Q: The target is a bacterial DUF7448 domain-containing protein: MRYGDFGDLKKQLISHRVVKWTPDKLVLENGTVLTIEESESDCCAWAGGGFKDVKLDAAITNVEVSEVVEDNFDEYGDEVCNSVKVTLFHNLNPVAVANCSADNGNGGYYYSVCSLVIKGIHYPVVEA

The starting nanobody, numbered sequentially like the target, is: QVQLVESGGGLVQAGGSLRLSCAASGFHLSAFRYAWFRRAPGKEREFVAYIIIRISFIEYTDSVKGRFTISRDHAKNTVSLQMNSLRPEDTAVYYCAKLSNRIGSPNHYWGQGTRVTVSA

The two are predicted to dock like this:
Amino acid sequence: MRYGDFGDLKKQLISHRVVKWTPDKLVLENGTVLTIEESESDCCAWAGGGFKDVKLDAAITNVEVSEVVEDNFDEYGDEVCNSVKVTLFHNLNPVAVANCSADNGNGGYYYSVCSLVIKGIHYPVVEA
Amino acid sequence: QVQLVESGGGLVQAGGSLRLSCAASGFHLSAFRYAWFRRAPGKEREFVAYIIIRISFIEYTDSVKGRFTISRDHAKNTVSLQMNSLRPEDTAVYYCAKLSNRIGSPNHYWGQGTRVTVSA
């Protein structure tokens, strides 16, 4: 498992444009493939996400990660799912959103990491 | 053995509706990513609808938004695709898929497909 710096992720996206997509991946004009993947998962924890609201052929000028939204599933707040949105912009206009989530499993005893991935290098965006 | 079996395809007039079902055997649906894909004659397979059950994530390809609805029936352990306002360009073989969390993994599972024909 190789983790990378988010600044390097941004450099690989800036000035490029999405030409194909599914909720699992964006394909850029230069052949770069961006995915959302579970980097780490302990037992019963889960991490992942999907791309949505994708606009083709607009150059990416910025990438932003939202604040973490924490959802609790039990009375005591032990079981959580943490989520972020990673938004790709053309100027001020969103051109893709990655909804990324990670949870800490049954009883809150476990651990997971959700990352954006290019060429096997994982760029973590949320964990629980 | 893990299997996905699609049903519900058929011939329908434009403007009509069909409901496709995907029954899973050999595994429980709860923790995985599921999709409907379709392949029209002479075209590549394209995604139609996508669901991640655990986080209630749902997305559609643009040409079907507002007309198709993907859902899960927990009691029947099935994933369904409700297709409304059908058009001739929706004619295709529709495949249910269980998708791996890792891109490029050989653990993607596909059904055999169910044919949908929409006549003008």
């Amino acid at each position: 498992m190789r983790y990378g710096d988010f600044g390097d992720l941004k450099k690989q996206l800036i000035s490029h444009r999405v030409v194909k997509w599914t909720p699992d991946k964006l394909v850029l004009e230069n052949g770069t493939v961006l995915t959302i993947e579970e980097s780490e998962s302990d037992c019963c924890a889960w991490a992942g996400g999907g791309f949505k609201d994708v606009k083709l052929d607009a150059a990416i000028t910025n990438v932003e990660v939202s604040e973490v939204v924490e959802d609790n599933f039990d009375e005591y707040g032990d079981e959580v799912c943490n989520s972020v949105k990673v938004t790709l912009f053309h100027n001020l206009n969103p051109v893709a959103v990655a909804n990324c989530s990670a949870d800490n499993g049954n009883g809150g005893y476990y651990y997971s990491v959700c990352s954006l991935v290019i060429k096997g290098i994982h760029y973590p965006v949320v964990e629980a | 053995q893990v299997q996905l079996v699609e049903s519900g395809g058929g011939l329908v007039q434009a403007g009509g509706s069909l409901r496709l079902s995907c029954a899973a055997s050999g595994f429980h649906l709860s923790a995985f990513r599921y999709a409907w894909f379709r392949r029209a004659p002479g075209k590549e397979r394209e995604f139609v609808a996508y669901i991640i059950i655990r986080i209630s994530f749902i997305e559609y390809t643009d040409s079907v938004k507002g007309r198709f609805t993907i859902s899960r029936d927990h009691a029947k352990n099935t994933v369904s695709l409700q297709m409304n306002s059908l058009r001739p360009e929706d004619t295709a073989v529709y495949y249910c898929a269980k998708l791996s969390n890792r891109i490029g993994s050989p653990n993607h599972y596909w059904g055999q497909g169910t044919r949908v024909t929409v006549s003008a």

A: The structures and binding effects that follow are computed, not measured, and may be mistaken.

Q: What happens with A31L, I52V and I58W in the binder?

A: In CDR2, I52 rests on target W46 and G49, and I58 grazes target K52; A31 in CDR1 just reaches W46. Predicted binding is greatly reduced. The mutant has no reliable pose, so the cause is unclear, and the start remains the baseline.

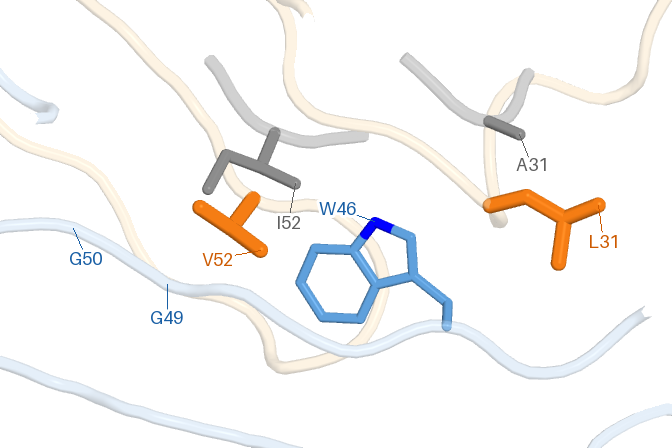
Binder changes I52V and A31L near target W46, G49 and G50, with old side chains gray, new ones orange and target residues blue. Only one of the repeated predictions is pictured each time, with dashes for its possible hydrogen bonds; the description keeps to bonds found in a majority of the models.

Q: And Y50Q, F57N and E59K, all in CDR2?

A: Y50 hydrogen-bonds to target D24, F57 lies against target G50, K52 and N99, and E59 meets target W21, P23, K52 and the D53 backbone. These changes sharply reduce predicted binding, leaving no dependable pose. Losing two aromatic rings may cost packing.

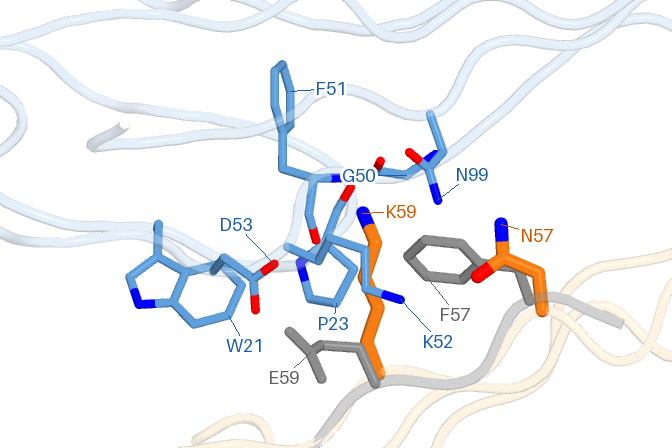
E59K and F57N overlaid on the baseline pose, near target W21, P23, K52 and N99.

Q: What about R54F with E59F?

A: Besides E59, this replaces CDR2's R54, which forms a salt bridge with target D103, leans on W46 and hydrogen-bonds to the C44 backbone. Predicted binding is much reduced, and no trustworthy pose emerges. Phenylalanine cannot make either side chain's polar bonds, a plausible cause.

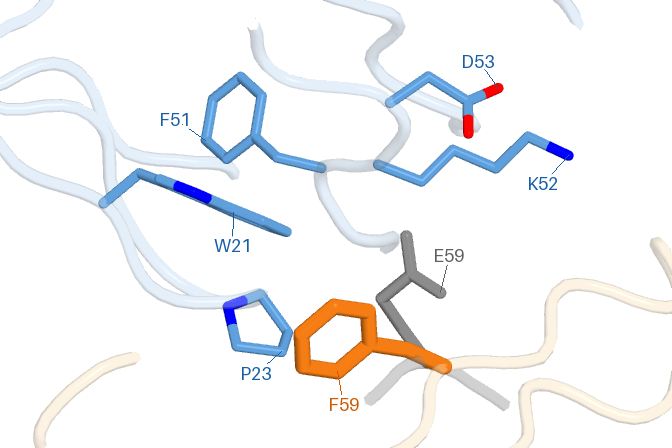
E59F beside target W21, P23, K52 and D53.

Q: What does I55M do?

A: I55, in CDR2, touches target W46 and S101. Predicted binding is essentially unchanged, so isoleucine stays. Methionine reaches target W46, G49 and N99, while binder R33 gains a hydrogen bond to the target backbone and R54 loses one. These effects may cancel.

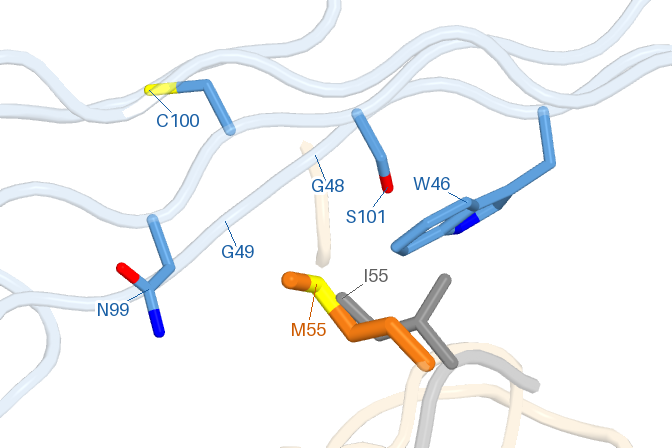
I55M among target W46, G49, N99 and S101.

Q: How about I103H in CDR3?

A: Binder I103 sits against target D24 and T35. The change leaves predicted binding about the same and is not kept. Histidine touches target T35 and E37, apparently an even trade.

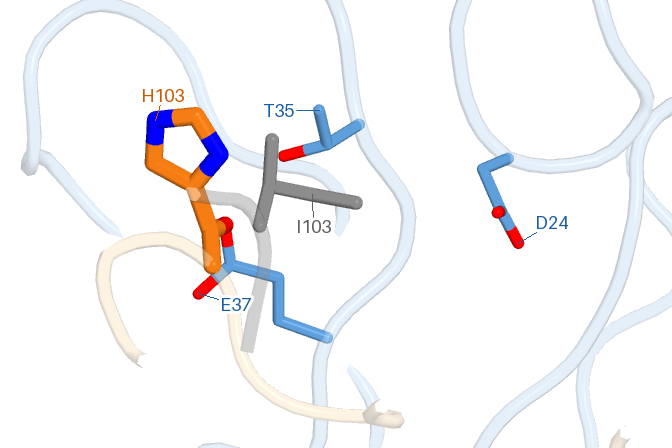
I103H with target D24, T35 and E37.

Q: And A31D?

A: A31 only brushes target W46. Predicted binding is greatly improved, and this mutant becomes the baseline. Aspartate also only brushes W46, so contacts do not explain the gain; an effect on loop shape or charge balance is possible.

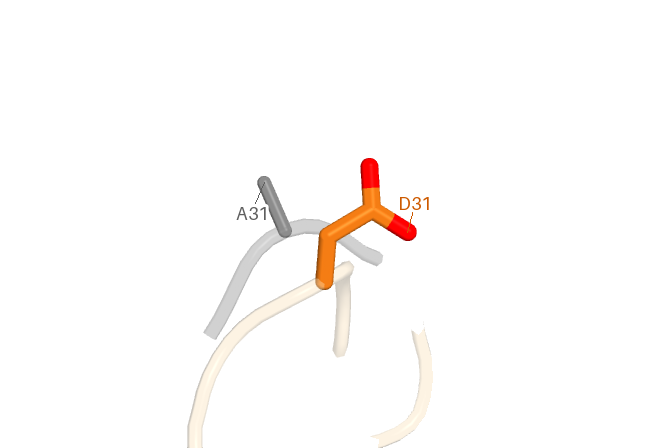
A31D, with no target residue near enough to draw.

Q: What comes of D31F with R54D?

A: D31 skims target W46, while R54 engages target C44, W46 and D103. The pair strongly reduces predicted binding, with no reliable pose. Aspartate at 54 might repel target D103, though losing D31 could also matter.

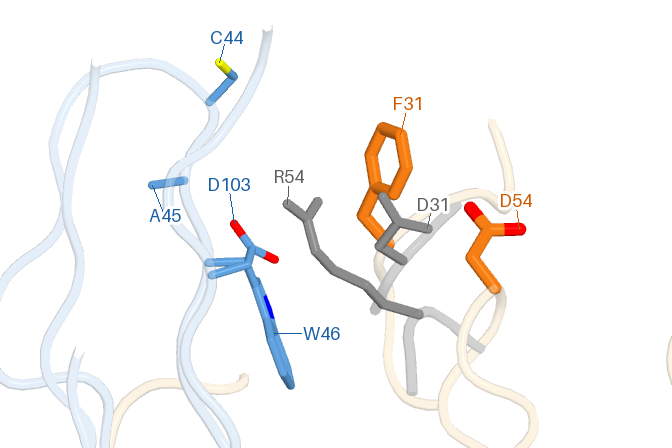
R54D and D31F overlaid on the baseline pose, near target C44, W46 and D103.

Q: What about R54I, I55L and F57V?

A: R54 and I55 both contact target W46, R54 also holds its salt bridge, and F57 covers target P23, G50, K52 and N99. Predicted binding is reduced by a wide margin. The binder's placement is uncertain, but the missing charge and ring are reasonable suspects.

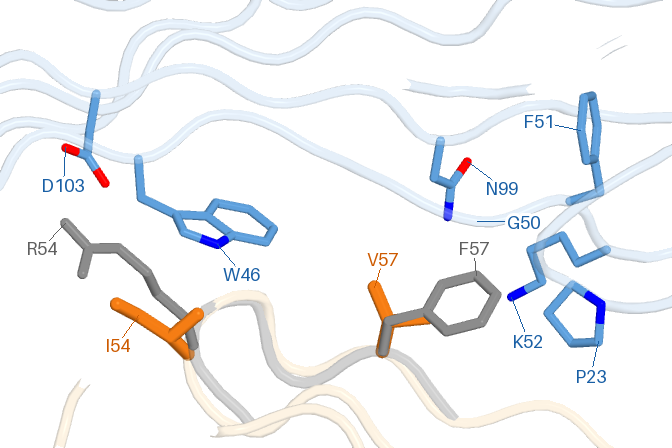
R54I and F57V overlaid on the baseline pose, near target W46, K52, N99 and D103.

Q: How does R33T fare?

A: R33, in CDR1, forms a salt bridge with target D24. This change alone greatly reduces predicted binding. Threonine makes no lasting contact, and binder Y50 also loses D24, meeting target G50 and F51 instead. The long, positive arginine seems to secure the arrangement around that acid.

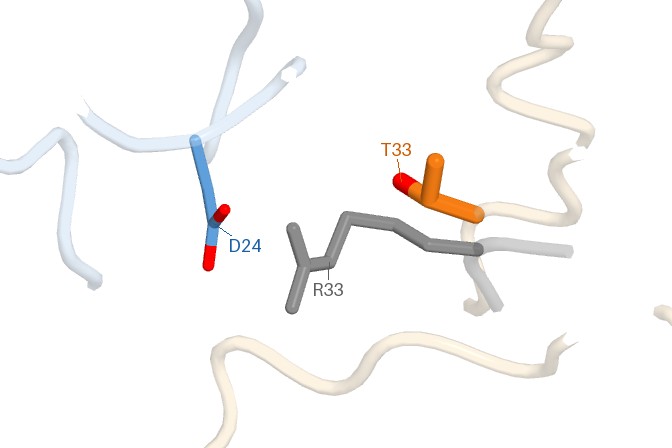
R33T beside target D24.

Q: And R33T combined with E59Y and I103H?

A: In the baseline, R33 pairs with target D24, E59 meets target W21, P23, K52 and D53, and I103 grazes target E37. Predicted binding is heavily reduced. The pose shifts: Y59 adds a hydrogen bond to D53 but leaves W21 and P23, and H103 touches target M1. The bonds to D24 are again lost, so R33T may be enough to explain it.

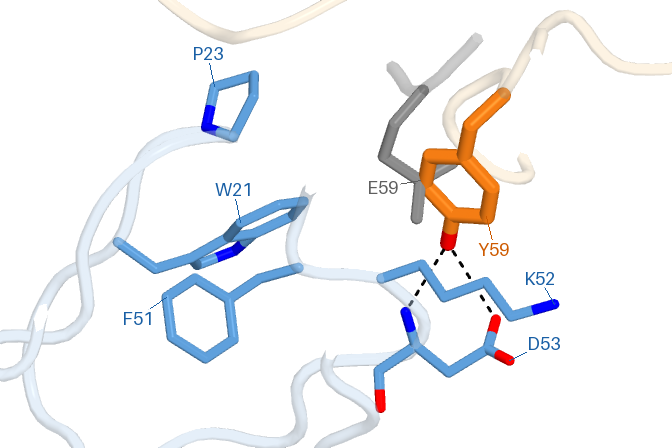
E59Y near target W21, P23, K52 and D53.

Q: What do F57I and E59M do?

A: F57 and E59 share target P23 and K52, and E59 bonds to the target's D53 backbone despite their like charges. Predicted binding is far lower, without a credible pose. Hydrophobic character alone may not replace the ring and the hydrogen bond.

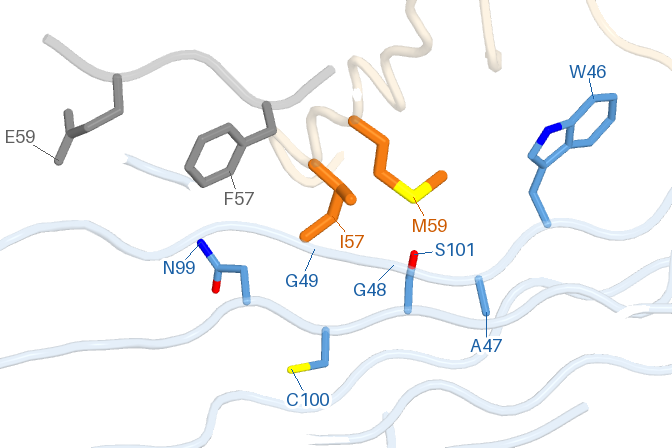
F57I and E59M, shown with target W46, G49, N99 and S101.

Q: How about D31M with I103Y?

A: D31 lightly touches target W46, as I103 does target E37. Together the changes greatly reduce predicted binding. Tyrosine settles against target D24 and T35, while methionine finds no stable partner. Given the A31D result, losing aspartate is a likely contributor, though neither change is isolated.

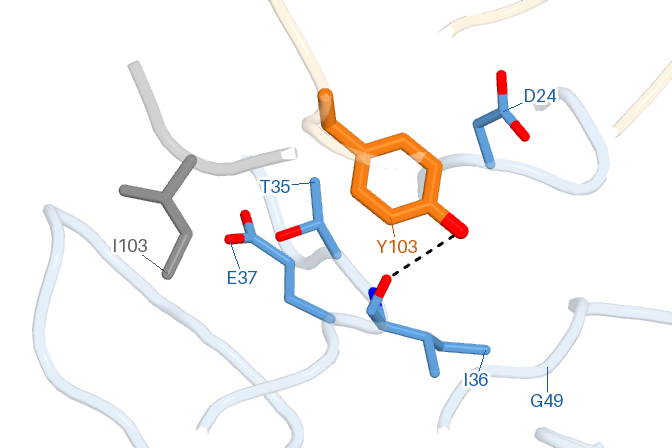
I103Y near target D24, T35 and E37, with the old binder overlaid on the new pose.

Q: And Y50V alone?

A: Y50 lies against target P23 and D24 and hydrogen-bonds to the latter. With valine, predicted binding is severely reduced and the pose is unreliable. A short side chain with no hydroxyl probably cannot reach or bond to this patch.

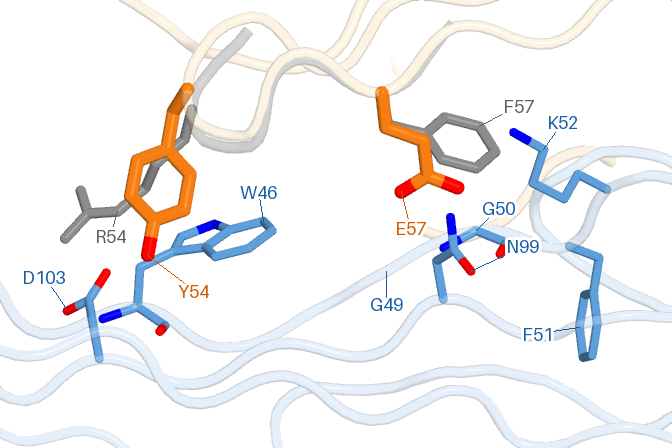
Y50V with target T22, P23 and D24.

Q: What about L99D and H108D in CDR3?

A: Binder L99 just reaches target D24, and H108 has no consistent contact. Predicted binding is improved, and both changes enter the baseline. Neither aspartate steadily touches the target, so the benefit may be indirect, perhaps through loop shape or overall charge.

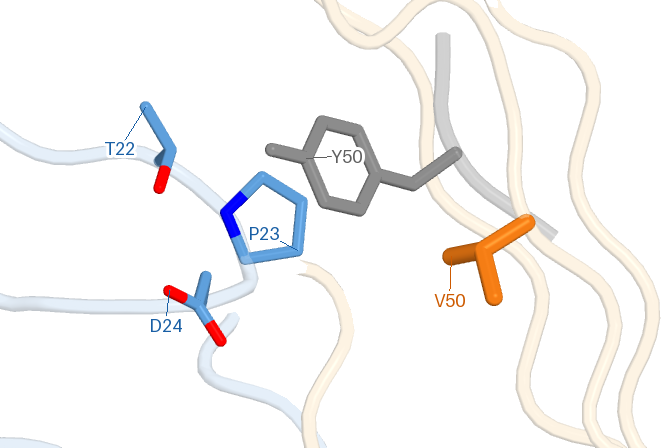

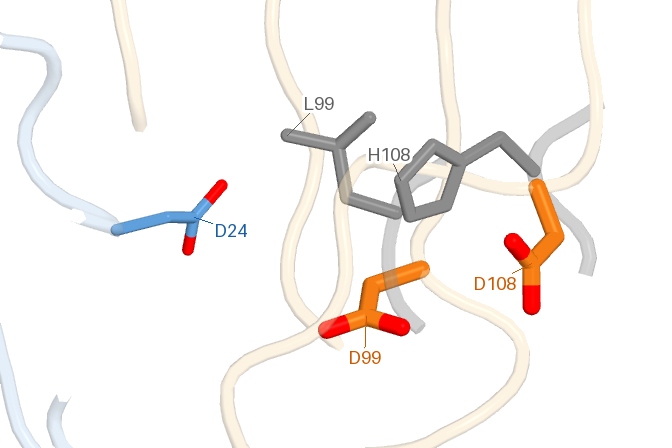

L99D and H108D, shown with target D24.

Q: What happens with H28T, I52N and D99L?

A: Binder I52 rests on target W46 and G49; H28, in CDR1, and D99 make no regular contact. This mutant improves predicted binding and becomes the baseline. N52 only skims W46, the restored L99 grazes target D24, and T28 stays clear. Binder F32 and the N101 backbone now engage W46, and I55 reaches G49, although R33 and Y50 shed some contacts. The loops may settle better around W46, but no single change can take credit.

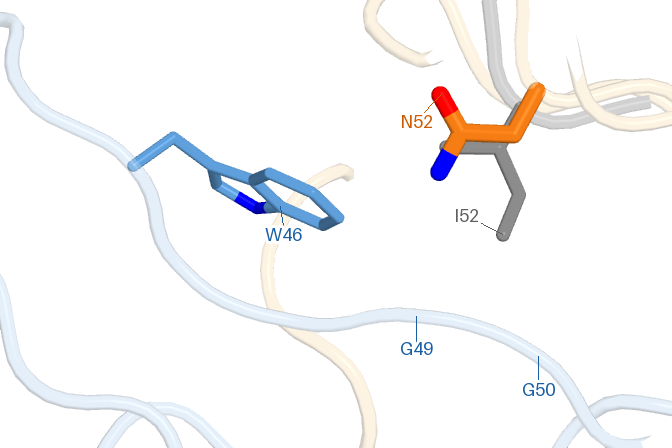
I52N beside target W46, G49 and G50.

Q: Which design ranks best overall?

A: That mutant, with predicted binding greatly improved over the start. It carries H28T, A31D, I52N and H108D: QVQLVESGGGLVQAGGSLRLSCAASGFTLSDFRYAWFRRAPGKEREFVAYINIRISFIEYTDSVKGRFTISRDHAKNTVSLQMNSLRPEDTAVYYCAKLSNRIGSPNDYWGQGTRVTVSA

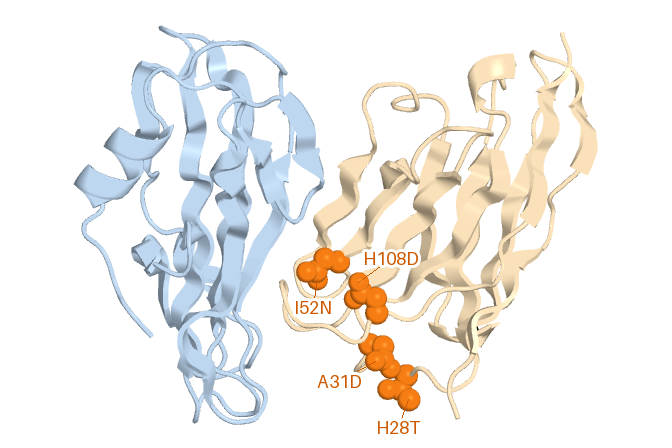
The whole final complex, with the target pale blue, the binder pale orange and side chains that differ from the start as orange spheres.

Q: So what does this target want from a binder?

A: The predictions favor positive side chains facing its acids: binder R33 with target D24, R54 with target D103, and R102 with target E38. They also favor aromatic packing, with binder Y50 on target P23 and bonded to D24, F57 across target G50, K52 and N99, and framework F47 on target W21 to P23. Binder E59 adds a hydrogen bond to the target backbone, while binder F32, R54, I55 and CDR3 surround target W46.

Single changes most directly support arginine at 33, tyrosine at 50 and aspartate at 31, despite the last making little contact. Support for R54, F57 and E59 comes from combined changes, and for F47 and R102 from modelled contacts alone. Position 55 tolerates methionine, and 103 histidine. For predicted binding, avoid shortening R33 or Y50, making position 31 hydrophobic, or stripping CDR2 of its rings and charged contacts.